Student: A lysine stands at the edge of a patch of leucines and isoleucines on this target, a LytTR family transcriptional regulator from Bacilli.

The target's sequence is: MKITFKRDPSLKKDEVEIRAQADSPEIQSLIRELSKRISKKVKGRYNDEISLIDLFDIYSFRIEDRRLYACTIHKKYAIQAKLYEVEALSTHNFIQISKSEVINIDFIHHLELGKNGIIKIIFTNNDFTHSSRRYLKQIKEQLNL

The starting design, a 74-residue minibinder, is: HRSHLARARRALRRLRRAQRRGTPGARRYAREVLKYALLFLVDAVASGAPGEITPEELREVDEAVRRANEVLSQ

In silico complex, binder last:
């Protein structure tokens, strides 16, 4: 397999192009490895250790005690950013459900409707949250995109 | 809100078909199930009529969401 580098100052973003005679298991494996390597990462802190966290491993960006956290199945990482900054990086899998929380819908295990009309959202690790009544219209708009 | 329940039902049928046939669309249909299940509940609460959702509809939505999660959690 030949690897070439071509400098192109006209590009707004760096590009990777894979050219192959056919779609093969080896080419598909290479595409997966490259996609994982260039996927969006979020920098977070846990016990004074800094990690790069894959965006799609985060089930919730949540404000607790005036700190923004990226919640994963394994750990909760402190993030040096504001909620609107991470919202701008989010894909359509992420929805804002309250003033303090943006969630990834792929991690929803089940939903409950309470007597007071509050929707409880339970994640695959049994953590949970609630939708804000003030955000119901915005939730609808985000899901209809 | 009933139209979102109908869409969730269609997405679940498509999910089940994709699983039986081993076709690649199962994850997309699972996300659609979650989307429309959530929209169904949100519409009912936003319109002030959450009590109009029947127990049967709630059980149906719960099963659909759990089945979609089985796909997405793999």
């Amino acid at each position: 397999m030949k690897i070439t580098f071509k400098r192109d100052p006209s590009l707004k973003k760096d590009e990777v192009e894979i050219r192959a005679q056919a779609d093969s298991p080896e080419i598909q494996s290479l595409i997966r490895e490259l996609s994982k390597r260039i996927s969006k990462k979020v920098k977070g802190r846990y016990n004074d250790e800094i990690s790069l966290i894959d965006l799609f491993d985060i089930y919730s960006f949540r404000i607790e005690d005036r700190r923004l956290y990226a919640c994963t199945i394994h750990k909760k990482y402190a993030i040096q950013a504001k909620l609107y900054e991470v919202e701008a990086l989010s894909t359509h899998n992420f929805i804002q459900i309250s003033k303090s929380e943006v969630i990834n819908i792929d991690f929803i295990h089940h939903l409950e409707l309470g007597k007071n009309g509050i929707i409880k959202i339970i994640f695959t690790n049994n953590d949970f949250t609630h939708s804000s009544r003030r955000y119901l219209k915005q939730i609808k708009e985000q899901l209809n995109l | 809100h009933r139209s979102h329940l109908a869409r969730a039902r269609r997405a679940l049928r498509r999910l089940r078909r994709a699983q039986r046939r081993g076709t690649p669309g199962a994850r997309r249909y699972a996300r659609e199930v979650l989307k429309y299940a959530l929209l169904f509940l949100v519409d009912a609460v936003a319109s002030g009529a959450p009590g109009e959702i029947t127990p049967e509809e709630l059980r149906e939505v719960d099963e659909a969401v759990r089945r979609a999660n089985e796909v997405l959690s793999q």

How do they meet?

Tutor: That lysine, Lys140, forms a salt bridge with binder Asp43. The binder's second helix covers target Leu111, Ile119, Leu136 and Leu143, while its third follows target Asp106 through His110. All structures here are computed, and every verdict on binding is a prediction from a modelled interface, not a measurement. Each mutant is built on the best design so far, the template.

Student: What does S73Q do?

Tutor: It is predicted to improve binding and joins the template. Ser73, on the binder's third helix, has no lasting contact. Glutamine hydrogen-bonds to the backbone of target Asp106 and rests against Phe107, probably thanks to its longer reach.

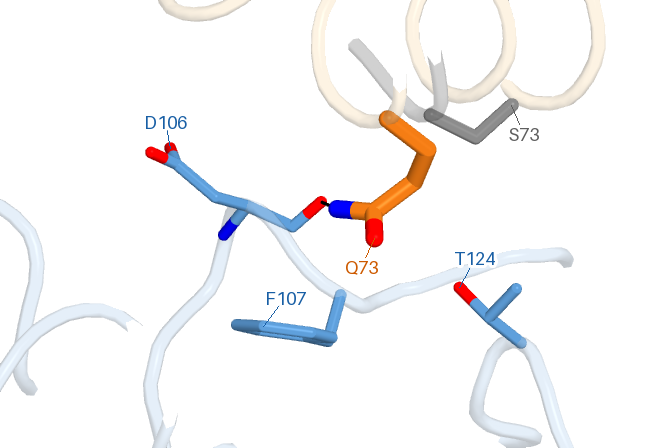
S73Q, with the old side chain gray, the new one orange, and target Asp106, Phe107 and Thr124 blue. The close-ups each come from a single predicted structure, whose polar contacts are dashed; only those that persist from model to model count as bonds in the text.

Student: And L34P with R66H?

Tutor: The pair is predicted to impair binding severely. In the template, Leu34 grazes target Ile105, Asp106 and Ile108, and Arg66 lies against target His109 and His110. The mutant cannot be placed reliably. Proline may disrupt the second helix, though neither substitution is tested alone.

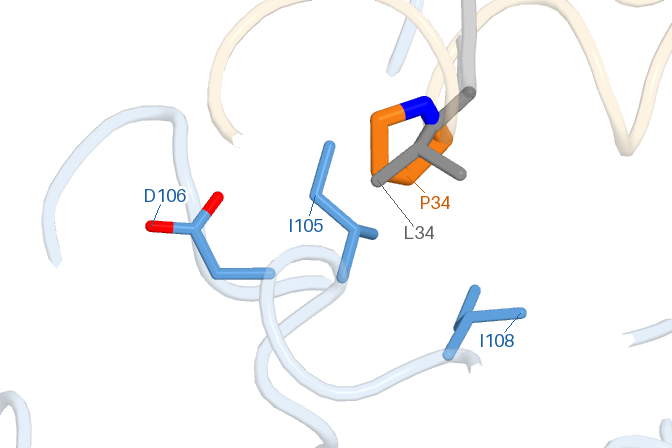
L34P overlaid on the earlier pose, near target Ile105, Asp106 and Ile108.

Student: What about K35R?

Tutor: Predicted binding is greatly impaired. Arginine keeps this second-helix position's contacts with target Ile105 and Leu143 and adds hydrogen bonds to the target backbone at His92, Gln142, Leu143 and Leu145. However, binder Arg31 and Asn69 lose their respective bonds to target Asn93 and Thr124, so the local gain may cost fit elsewhere.

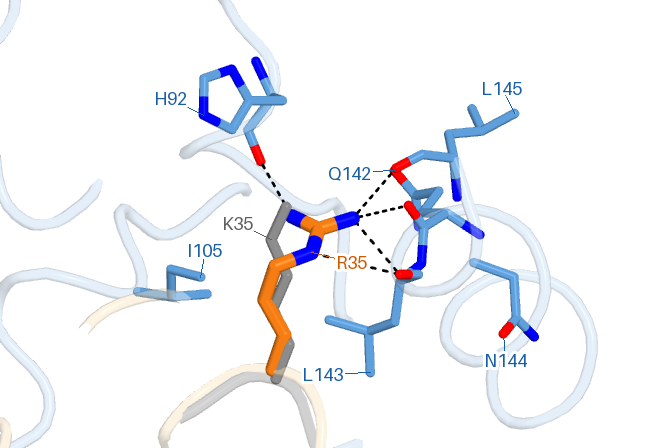
K35R among target His92, Ile105, Gln142, Leu143 and Leu145.

Student: How do L41F and L72K fare?

Tutor: Together they are predicted to impair binding. Binder Phe41 adds target Leu113 to the leucine's partners, Leu111 and Ile119, and binder Lys72 adds a hydrogen bond to the backbone of target Asp106. Meanwhile binder Lys35 leaves target Ile105, and binder Val42 leaves target Lys140. Neither substitution can be singled out.

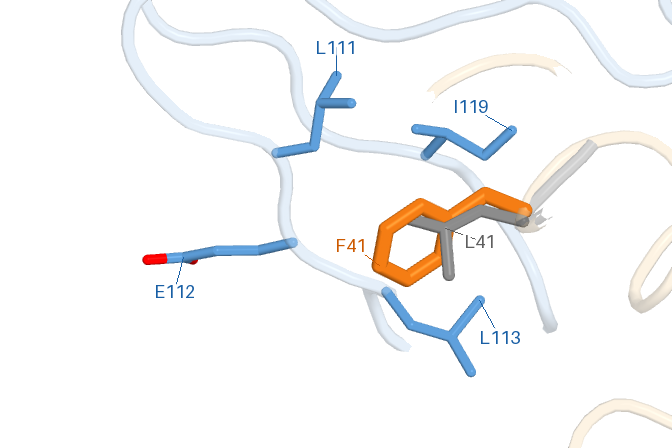
L41F near target Leu111, Leu113 and Ile119, with the old binder overlaid on the new pose.

Student: What happens with R66M?

Tutor: It is predicted to impair binding sharply. The binder's arginine lies along target His109 and His110, but the methionine mutant has no trustworthy placement, so contacts cannot explain the drop.

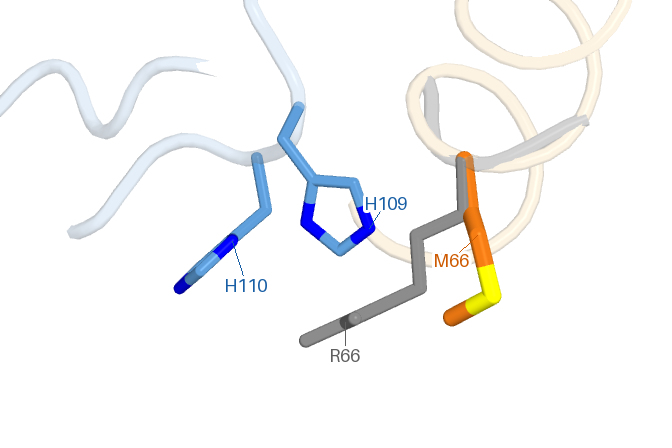
R66M overlaid on the earlier pose, beside target His109 and His110.

Student: And L39V with V42A?

Tutor: Predicted binding is essentially unchanged, and the template stays. On the second helix, position 39 keeps target Lys140 and trades Leu143 for Leu145. Position 42 keeps target Leu136 but loses Ile119 and Lys140. This stretch seems to tolerate smaller nonpolar side chains.

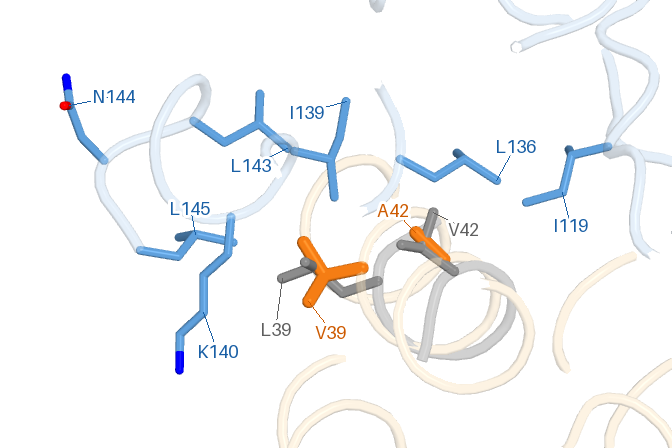
V42A and L39V facing target Ile119, Leu136, Lys140, Leu143 and Leu145.

Student: What of L38I, L41M and N69D?

Tutor: These are predicted to impair binding heavily, leaving the pose uncertain. The template's leucines both meet target Leu111, and its Asn69 hydrogen-bonds to target Thr124 and the Ile108 backbone. Aspartate lacks asparagine's hydrogen-bond donor, which might matter, as might reshaping the hydrophobic face.

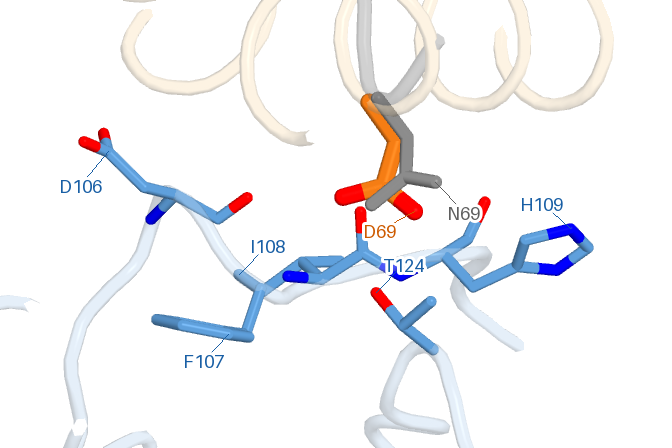
N69D overlaid on the earlier pose, near target Ile108, His109 and Thr124.

Student: How about L58F with L72R?

Tutor: A large impairment of binding is predicted. Binder Phe58 meets target Glu112 and Leu113, where leucine only brushes Leu113, and binder Arg72 adds a bond to the backbone of target Asp106. But binder Arg31 loses packing against Asp106, and binder Arg66 parts from target His109, losses that may outweigh the additions.

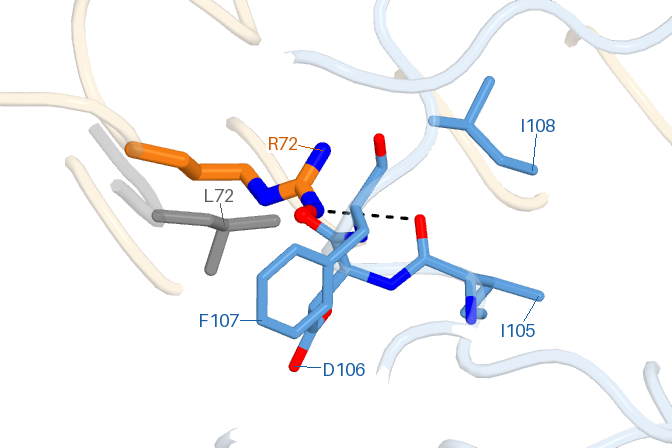
L72R beside target Ile105, Asp106, Phe107 and Ile108.

Student: And A37I, R66E and L72K together?

Tutor: They are predicted to impair binding greatly. Binder Ile37, like alanine, only skims target Leu111, and Glu66 gives up the arginine's contacts with the target histidines. Binder Lys72 bonds to the target backbone at Asp106 and Ile108, while binder Asn69 loses its Ile108 packing and Thr124 bond. The individual effects cannot be separated.

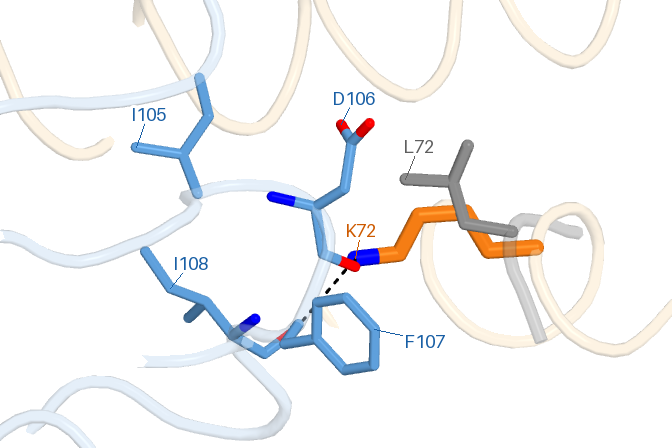
L72K near target Asp106 and Ile108, with the old binder overlaid on the new pose.

Student: What comes of V42L, V65Q and Q73A?

Tutor: Modelled binding is far weaker, with no dependable pose. In the template, Val42 sits among target Ile119, Leu136 and Lys140, and Val65 touches target His110. Leucine might crowd the former site, and Ala73 cannot make the glutamine's hydrogen bond, but the cause is unresolved.

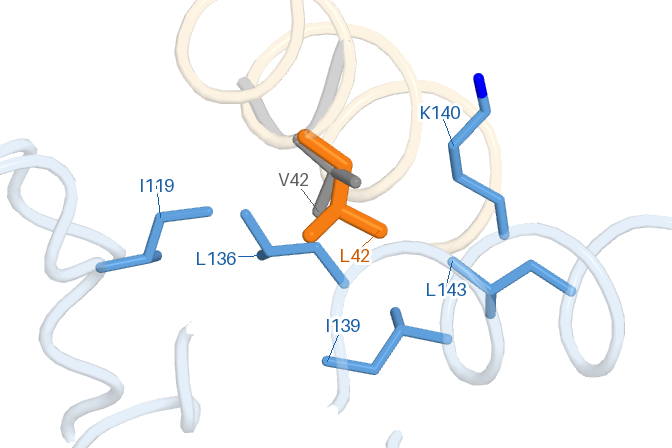
V42L overlaid on the earlier pose, among target Ile119, Leu136 and Lys140.

Student: What does A37L do?

Tutor: This substitution is predicted to impair binding severely. Binder Ala37 just reaches target Leu111, whereas leucine finds no steady partner. On the third helix, Arg66 loses target His109, and Asn69 loses its packing with target Ile108 and bond to Thr124. Perhaps the added bulk shifts the binder's helices.

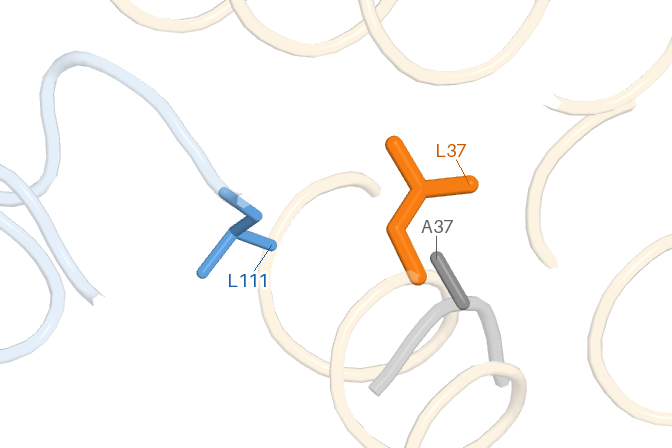
A37L shown with target Leu111.

Student: And A49G, D62S and N69I?

Tutor: Expected binding falls steeply, and the mutant's placement is unreliable. Binder Ala49, in a loop, has no steady contact, and Asp62 only grazes target His110. Isoleucine cannot make the side-chain hydrogen bonds of binder Asn69, a plausible cause that is not isolated here.

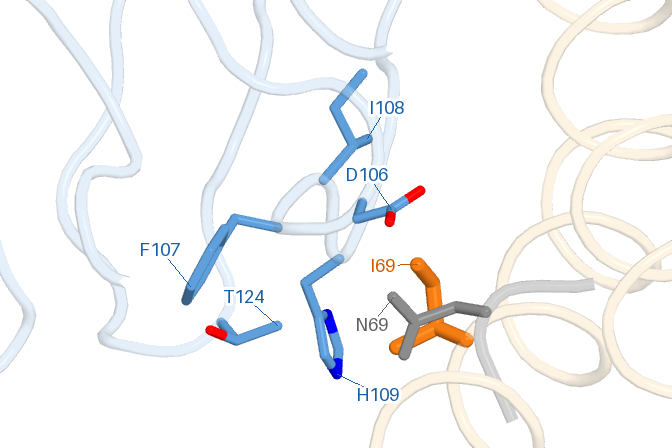
N69I near target Ile108, His109 and Thr124.

Student: What about E32Q with R66M?

Tutor: That mutant is predicted to impair binding greatly. Binder Glu32 has no regular target partner, and neutralizing it does not rescue the replacement of Arg66 beside the target histidines. There is again no credible pose to interpret.

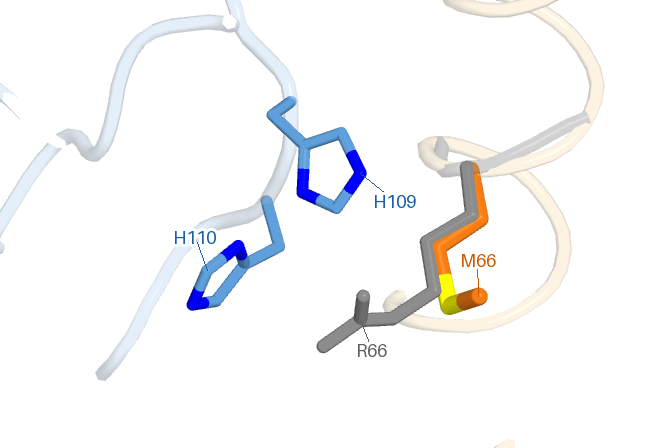
R66M superposed on the earlier pose, with target His109 and His110.

Student: How do H4Y, A46L and R66M fare?

Tutor: They are predicted to improve binding, and all enter the template. On the first helix, Tyr4 lies against target Lys140 and hydrogen-bonds to Asn144, where histidine has no steady contact. Binder Leu46 reaches target Leu136, Lys137 and Lys140, where alanine merely brushes Leu136. Lysine's long hydrocarbon stem can suit such nonpolar neighbours. Binder Met66 here retains target His109 and His110. Since R66M alone fares poorly, the gain probably comes from one or both of its companions.

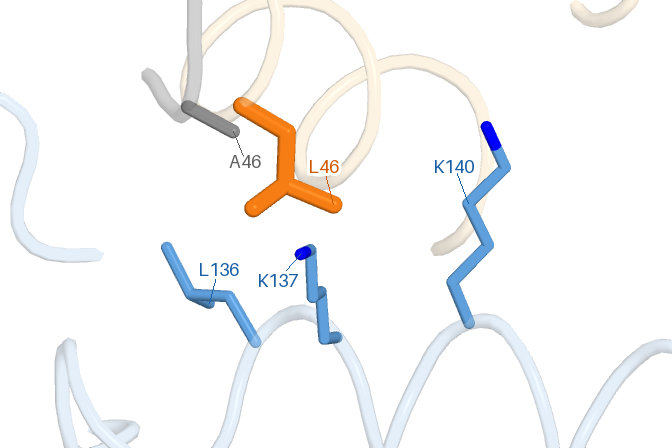
A46L facing target Leu136, Lys137 and Lys140.

Student: And Y4T, D62H and M66N?

Tutor: Predicted binding is impaired. Binder Thr4 loses the tyrosine's contacts, and Asn66 only skims target His109, suggesting that these shorter side chains cover too little. Binder His62 exchanges the aspartate's hydrogen bond to target His110 for one to the Leu111 backbone.

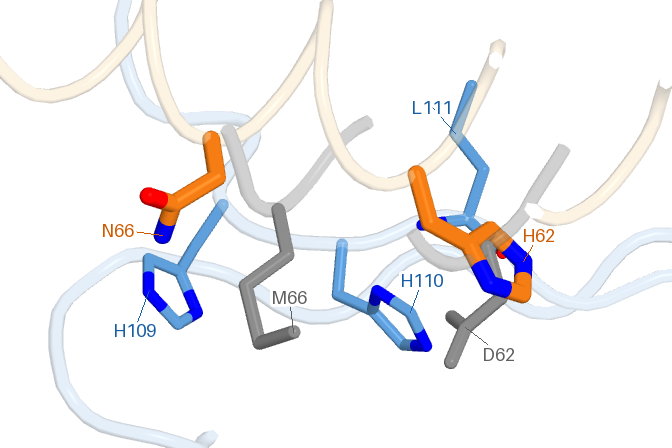
D62H and M66N beside target His109, His110 and Leu111.

Student: What about D62N with V65S?

Tutor: The pair is predicted to improve binding and is carried forward. Binder Asn62 stays against target His110 but moves its hydrogen bond to the Leu111 backbone. Ser65 only brushes target Ile108 and His109, where valine presses against both and Leu111. A neutral amide may suit this strand, but His62 bonds to the same backbone in a poorer mutant, so the bond alone guarantees nothing, and serine may contribute.

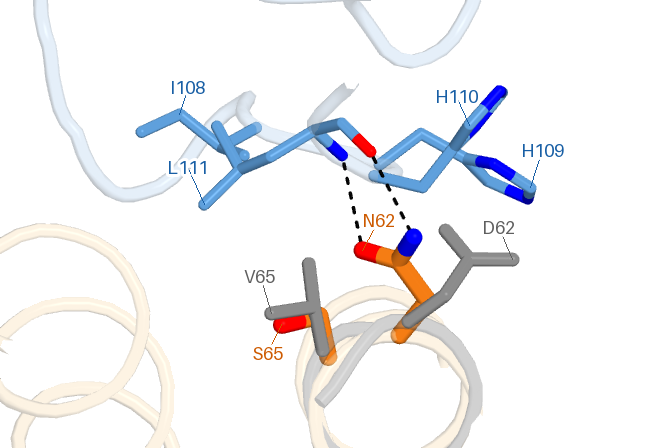
D62N and V65S along target Ile108, His109, His110 and Leu111.

Student: Which design is best overall?

Tutor: This last template, carrying H4Y, A46L, D62N, V65S, R66M and S73Q. Its modelled interface is confident, and it is predicted to bind far better than the start.

Its sequence is: HRSYLARARRALRRLRRAQRRGTPGARRYAREVLKYALLFLVDAVLSGAPGEITPEELREVNEASMRANEVLQQ

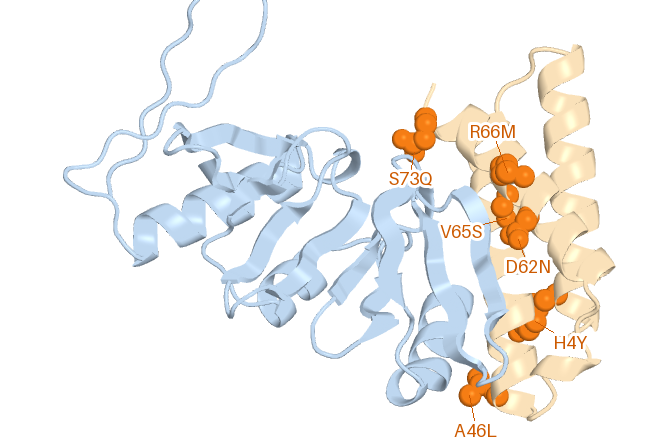
The final complex, with the target pale blue, the binder pale orange and side chains that differ from the start as orange spheres.

Student: So what does this target want from a binder?

Tutor: The predictions favor a nonpolar second-helix face, with binder Leu38, Leu41, Val45 and Leu46 covering the target's leucine and isoleucine patch. Binder positions 39 and 42 tolerate being smaller. At the flanks, binder Arg31 and Asp43 pair with target Asp106 and Lys140, and binder Tyr4 reaches target Asn144.

On the third helix, they favor amides at 62, 69 and 73 that hydrogen-bond to the target backbone, with Gln73 the only gain shown in isolation. Position 66 seems to want a long side chain against the target histidines, though methionine succeeds only alongside Tyr4 and Leu46.

They disfavor arginine at 35, bulk at 37 and, less certainly because substitutions come in groups, proline in the second helix, positive charge at 72 and replacing Asn69. Added contacts are a poor guide unless the rest of the interface holds.